# Nanobody replacements against a Myxococcaceae CDI immunity protein

The target is a CDI immunity protein domain-containing protein from Myxococcaceae, possibly a single domain of it.

Target sequence: MPRLSLVSDRDRLFPVQAFFNAINASEFVDTYRNLLNGIGYGFEGILSCEFPGSLDPWEERFDGVRFSIYEEEVIVDYSVFVRFALTWAQAHVKAWPEDKAELEAILKDLPGYLGL

Starting nanobody, numbered sequentially along the chain: DVQLVESGGGLVQPGGSLRLSCAASGRTFITLAMGWFRQAPGKAREFVVAISWDGGTKDAVSLEGRFTISRDNAKNTVYLQINSLRPEDTAVYYCASNVSLDNVDESGPENFDYWGQGTLVTVSS

Backbone model:
């Protein structure tokens, strides 16, 4: 299973790298379809990726994409989110070439508000 | 869908330089591989140079490194710098793109989904 090395836990983007690194190969395409359509995803109590559109009305709003690992979190803008997503997608298709066409199709449909 | 518009073509003297621009629209620029092709009168369209989403480049070996591609993600624009121009560089230059997770080692025109209208470069003899 191909994985990119995690950076040190002192790096402020550690929650982003940890999240993408945790996606199992068998779930990769389905997870990407949800994320790139702004649907949040999480690994029960450990790691999460959340979008403003999935917040309840009483929750504090944020701009961008929020990644968390335990108590540590970071909010990144959409260009950072997409850059990380492309990095892990490229690594995944090197190991699992049969997923390339579907991942490229998902990337073509990237929501307009991600503004790239 | 992606729309590509080339600019910067014109008449130049041999030995000169020229910079072409390709403006992309459609809000997916960062995911795009971008390339330049050219077509001289009566000849097949040929690969010039390409750049991947992460900045990796590949050029046609026969062009001896005289053609350099670069991208500016903030402006949704790719550039072609042409140095040491020769009369045989006279052609219509086309910008091309696709969404690709591969390195830019696939250089055939069949690997690009979107094409510009082209800009004419004429090198005087």

All structures and outcomes here are computed, and none has been confirmed by experiment.

## The CDR1 and CDR3 loops

Round 1 changes the nanobody's arginine 27 to tyrosine in CDR1 and serine 100 to asparagine in CDR3. The starting design has no reliable pose, so neither has known contacts. The replacements reduce predicted affinity. The variant's placement is also uncertain, leaving no structural explanation.

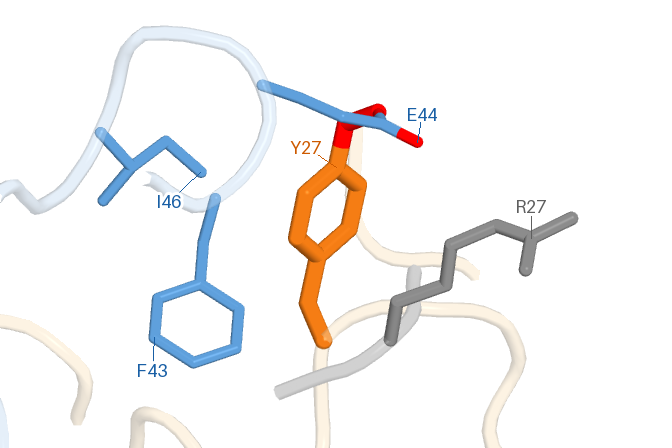
Arginine 27 to tyrosine near target Phe43, Glu44 and Ile46, with the old binder laid onto the new pose (old side chain gray, new orange, target blue). Here and below, any dashes link polar atoms that lie close in one sampled model; the text counts only contacts that most of the models share.

Round 2 returns to the start and changes threonine 31 to asparagine in CDR1 and serine 100 to tyrosine. This variant is predicted to bind worse. Again, no dependable pose emerges to show why.

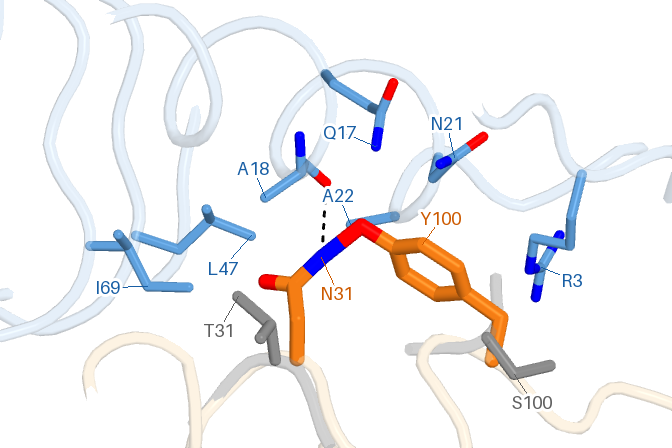
Threonine 31 to asparagine and serine 100 to tyrosine near target Gln17, Asn21 and Leu47, with the old binder laid onto the new pose.

Round 3 changes threonine 31 to isoleucine and, in CDR3, asparagine 98 to leucine, both still without known partners. The variant shows better predicted binding and becomes the current lead. A credible pose appears, with Ile31 against target Leu86, while Leu98 makes no lasting contact. Swapping a hydroxyl for hydrocarbon plausibly suits that hydrophobic spot, though Leu98 may help by shaping its loop.

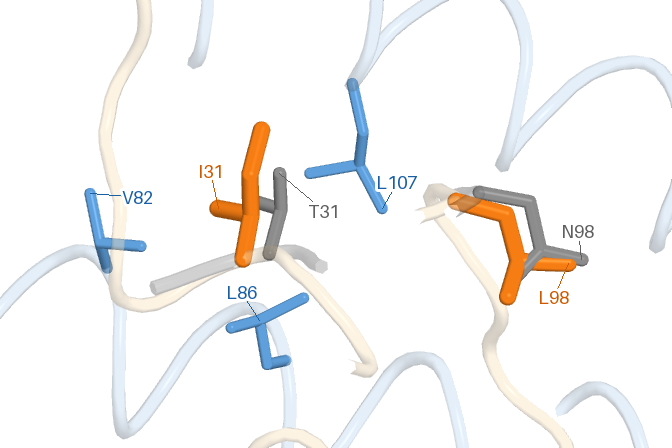
Threonine 31 to isoleucine and asparagine 98 to leucine, with target Val82, Leu86 and Leu107.

Round 4 changes leucine 101 to valine and aspartate 102 to glutamate in CDR3. Leu101 rests on target Ala89, Glu104 and Leu107, and its backbone hydrogen-bonds to target Gln90 and Glu104. Asp102 forms a salt bridge with target Lys100. When the pair is modeled, the complex is strongly destabilized. No reliable pose remains. Valine may be too short to fill leucine's place, or the longer glutamate may misplace the charge.

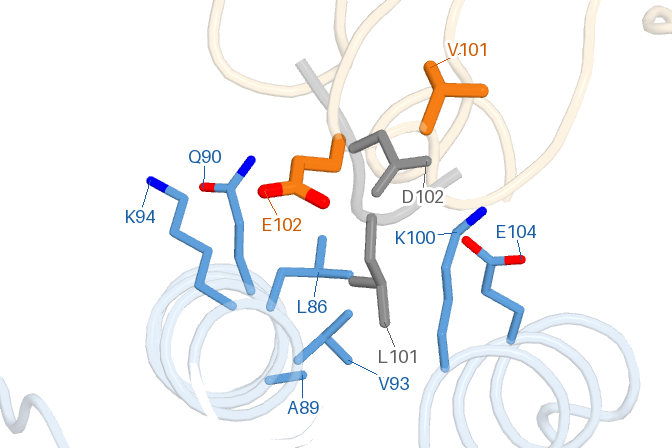
Leucine 101 to valine and aspartate 102 to glutamate, overlaid on the earlier pose near target Ala89, Gln90, Lys100 and Glu104.

## CDR1 and its neighboring loops

Round 5 changes isoleucine 30 to glutamine in CDR1, where the isoleucine lies against target Val82 and Arg83. This variant outperforms the current lead in prediction and takes its place. Gln30 touches target Ser79 and Val82 and hydrogen-bonds to the Ser79 backbone, while the nanobody's Asp102 now sits near the like-charged target Glu104. The gain could come from the new bond or simply from removing a stiff, branched side chain.

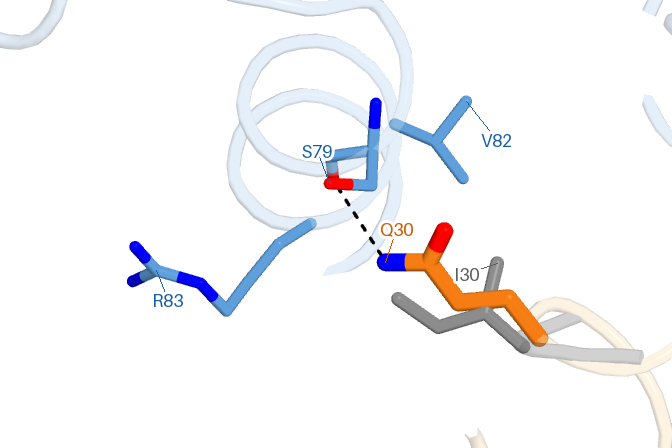
Isoleucine 30 to glutamine, with target Ser79, Val82 and Arg83.

Round 6 changes arginine 27 to asparagine, isoleucine 31 to phenylalanine and, in CDR3, valine 99 to alanine. Arg27 has no regular partner, Ile31 meets target Leu86 and Leu110, and Val99 meets target Glu104 and Lys108. The replacements sharply reduce predicted affinity. The pose becomes uncertain. A ring may crowd position 31 and alanine may leave a gap at 99, but the effects cannot be separated.

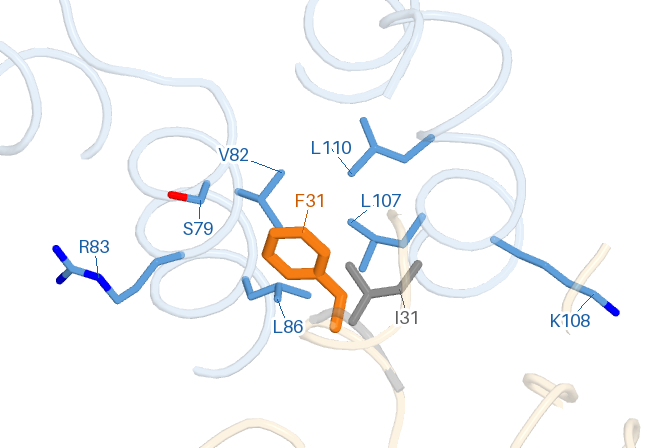
Isoleucine 31 to phenylalanine, overlaid on the earlier pose near target Leu86, Leu107 and Leu110.

Round 7 changes alanine 33 to serine in CDR1 and asparagine 103 to tyrosine in CDR3. Ala33 makes no consistent contact, and Asn103 grazes target Gln90. The variant is expected to bind about the same, so the current lead stays. Ser33 finds no partner, Tyr103 lies against target Gln90, and Asp102 is no longer close to target Glu104. These shifts apparently bring no net benefit.

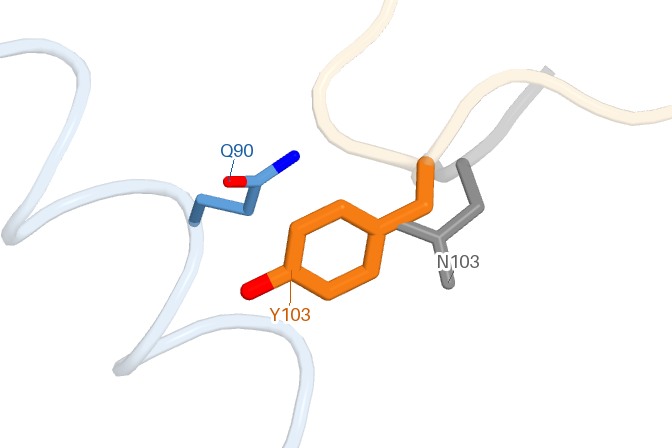
Asparagine 103 to tyrosine, with target Gln90.

Round 8 changes isoleucine 31 to glutamine and, in CDR2, aspartate 54 to serine. Ile31 sits on target Leu86 and Leu110, while Asp54 only brushes target Gln90. The variant shows much poorer predicted binding and is dropped. It has no trustworthy pose. A polar amide between leucines is the likelier cause, consistent with asparagine's showing in round 2, although Ser54 may contribute.

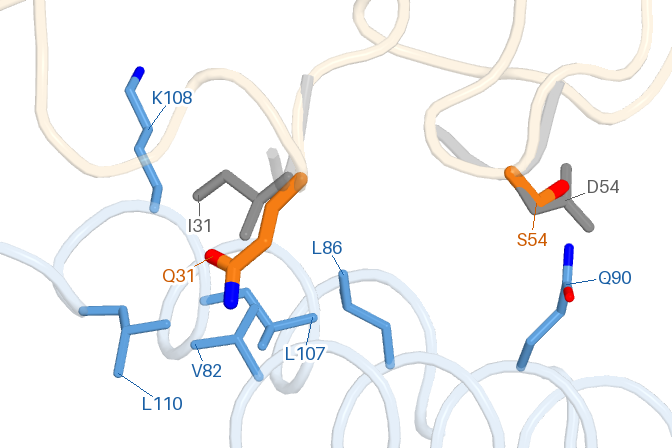
Isoleucine 31 to glutamine and aspartate 54 to serine, overlaid on the earlier pose near target Leu86, Gln90 and Leu110.

## CDR3 along the target's helices

Round 9 changes asparagine 103 to tyrosine again, now with valine 104 to aspartate. Asn103 skims target Gln90, and Val104 has no stable contact. In the model the complex is stabilized, making this the current lead.

Tyr103 also only skims target Gln90, and Asp104 has no partner. Elsewhere, CDR2's Trp53 gains contact with target Arg83 and a hydrogen bond to target Gln90. Leu101 reaches target Leu103 but loses its backbone bond to that glutamine, and Asp102 is no longer close to target Glu104. The benefit seems indirect, perhaps a reseating of the loops. Round 7 points toward Asp104, but neither replacement is tested alone.

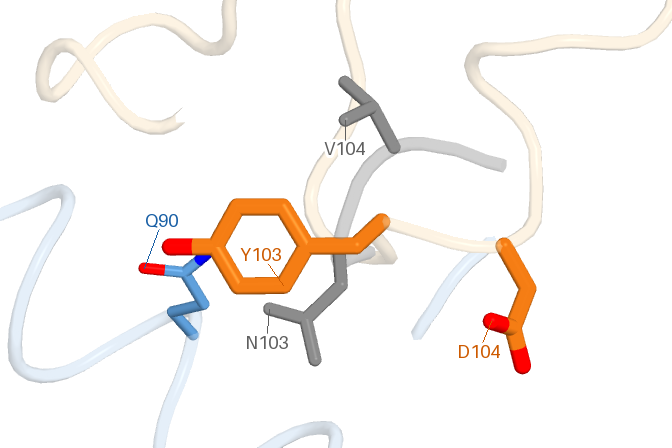
Asparagine 103 to tyrosine and valine 104 to aspartate, with target Gln90.

Round 10 changes leucine 101 to valine and tyrosine 103 to valine. Leu101 nestles among target Ala89, Gln90, Val93, Leu103, Glu104 and Leu107, with a backbone bond to Glu104. Tyr103 lightly touches target Gln90. The pair falls far short of the current lead in prediction. The pose is lost, as in round 4, and the shared Val101 suggests that this pocket needs leucine's reach.

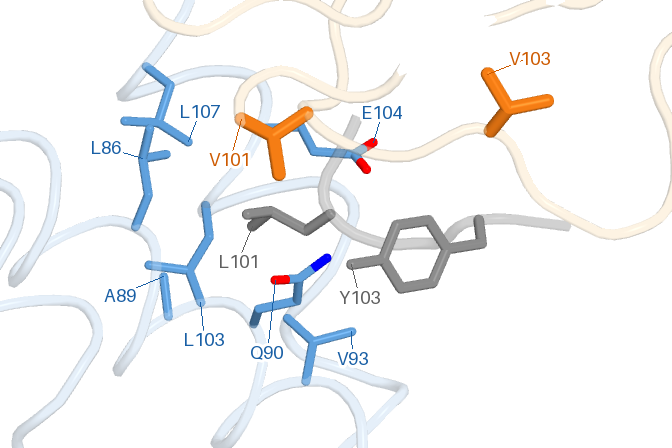
Leucine 101 to valine and tyrosine 103 to valine, overlaid on the earlier pose near target Ala89, Gln90, Val93 and Leu107.

Round 11 changes arginine 27 to glycine and leucine 101 to tyrosine. In the current lead, Arg27 hydrogen-bonds to the backbone of target Leu110, and Leu101 fills the pocket just described. The replacements greatly reduce predicted affinity. The model cannot place the variant with confidence. Tyrosine may be too bulky for the pocket, while glycine gives up the bond and may loosen CDR1.

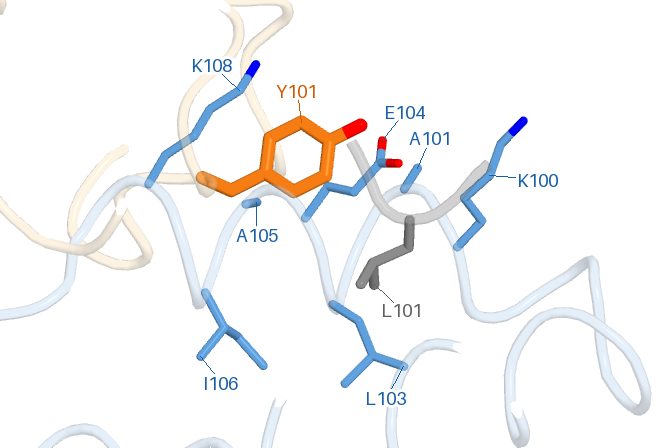
Leucine 101 to tyrosine, overlaid on the earlier pose near target Lys100, Leu103 and Glu104.

## The flanks of CDR1 and CDR3

Round 12 changes threonine 28 to serine in CDR1 and aspartate 105 to asparagine in CDR3. Thr28 grazes target Leu116. Asp105 forms a salt bridge with target Lys100, close to the like-charged target Glu104. This variant is predicted to bind worse. Ser28 lies against target Leu116, but Asn105 only brushes the two charged residues. Losing the salt bridge probably costs more than easing the repulsion saves, though Ser28 could share the blame.

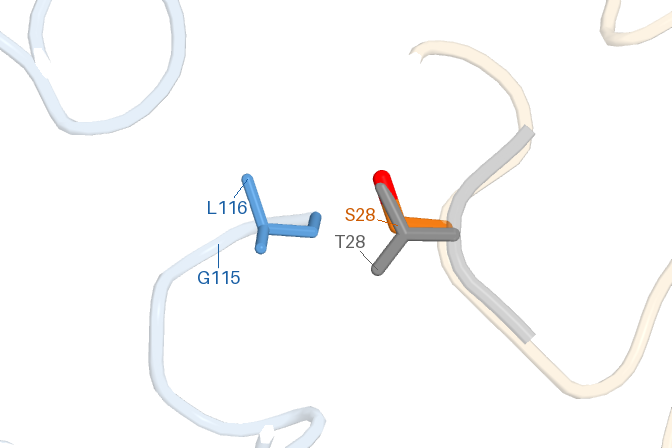
Threonine 28 to serine, with target Gly115 and Leu116.

Round 13 changes phenylalanine 29 to glutamine in CDR1, at a position with no persistent target contact. The variant shows far poorer predicted binding. Its pose is unreliable, and lost contacts cannot explain this. Phenylalanine here often tucks into a nanobody's own core, so it may support the loop that presents Ile31.

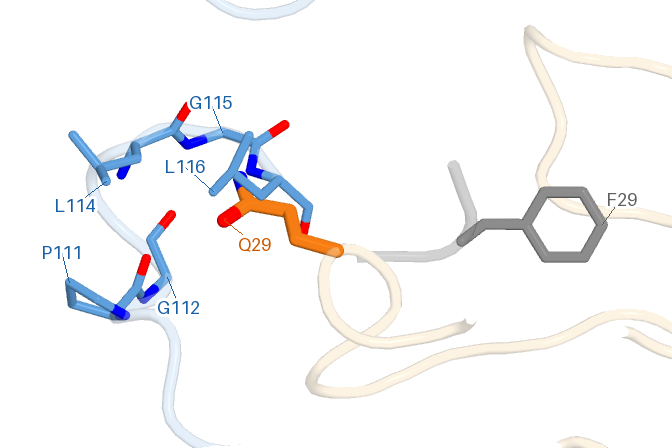
Phenylalanine 29 to glutamine, overlaid on the earlier pose near target Pro111, Leu114 and Leu116.

Round 14 changes glutamate 106 to leucine in CDR3, where the glutamate has no regular target partner. The modeled complex is essentially unaffected, and the current lead stays. Leu106 finds no partner either, although Asp54 gains a hydrogen bond to target Gln90. Position 106 probably lies outside the interface.

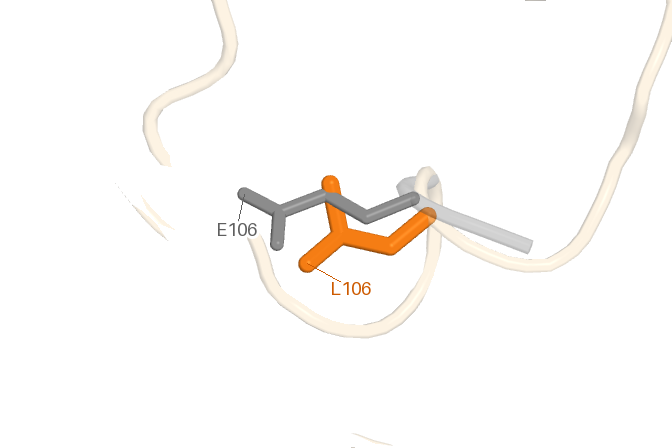
Glutamate 106 to leucine, with no target residue near enough to draw.

Round 15 changes threonine 28 to methionine and glutamine 30 to methionine. Thr28 grazes target Leu116, while Gln30 touches target Ser79 and Val82 and bonds to the Ser79 backbone. The pair roughly matches the current lead in prediction and is not kept. Met28 lies on target Leu110 and Leu116, and Met30 on target Ser79, Val82 and Arg83. Extra packing may offset the lost bond, or the bond may matter little.

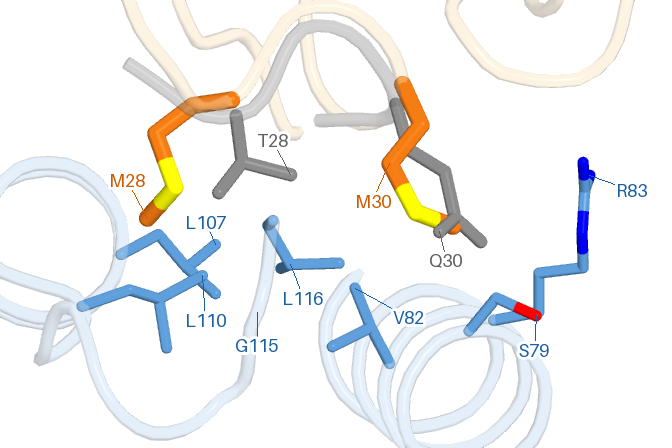
Threonine 28 to methionine and glutamine 30 to methionine, with target Ser79, Val82, Arg83, Leu110 and Leu116.

Round 16 changes glutamine 30 to aspartate and, in CDR3, valine 99 to phenylalanine and phenylalanine 112 to tyrosine. Gln30 holds its contacts with target Ser79 and Val82, Val99 rests on target Leu107 and Lys108, and Phe112 has no steady partner. The replacements enhance predicted affinity, and all are kept.

Phe99 spans target Leu86, Glu104, Leu107 and Lys108, while Asp30 and Tyr112 make no lasting contact. Ile31 gains target Pro111, and Ser100 hydrogen-bonds to target Glu104. The salt bridges from Asp102 to target Lys100 and from Asp113 to target Lys108 disappear. The ring's broader packing is a plausible source of the gain, though it is not isolated.

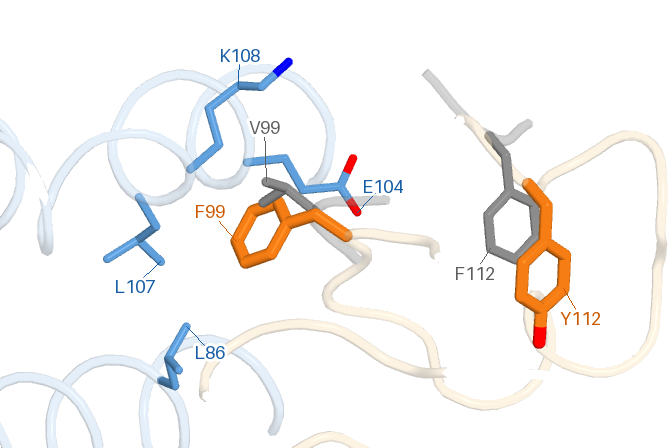
Valine 99 to phenylalanine and phenylalanine 112 to tyrosine, with target Leu86, Glu104, Leu107 and Lys108.

## The whole interface

The round 16 design is the best overall, with a confidently modeled interface and far better predicted binding than the start. It carries Asp30, Ile31, Leu98, Phe99, Tyr103, Asp104 and Tyr112.

Final nanobody: DVQLVESGGGLVQPGGSLRLSCAASGRTFDILAMGWFRQAPGKAREFVVAISWDGGTKDAVSLEGRFTISRDNAKNTVYLQINSLRPEDTAVYYCASLFSLDYDDESGPENYDYWGQGTLVTVSS

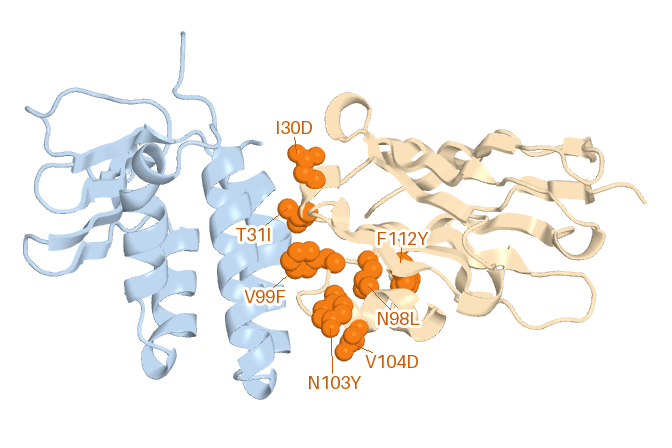
The final complex, with the target pale blue, the nanobody pale orange and side chains that differ from the start as orange spheres.

The predictions favor hydrophobic side chains fitted to the target's helices: leucine at nanobody position 101 in the pocket around target Ala89, Val93 and Leu107, isoleucine at 31 on target Leu86, and phenylalanine at 99 across target Leu86 and Leu107. Trp53 adds packing and a hydrogen bond at target Gln90. On the polar side, they favor Ser100 and the Leu101 backbone bonding to target Glu104, and a negative charge at 105 facing target Lys100.

Position 30 appears to accept varied side chains in place of isoleucine, and leucine at 106 offers no predicted gain. The models argue against trading Phe29 for a polar residue like glutamine. Less directly, since these replacements come with others, they disfavor shrinking or enlarging Leu101, putting an amide or a ring at 31, alanine at 99, and neutralizing Asp105.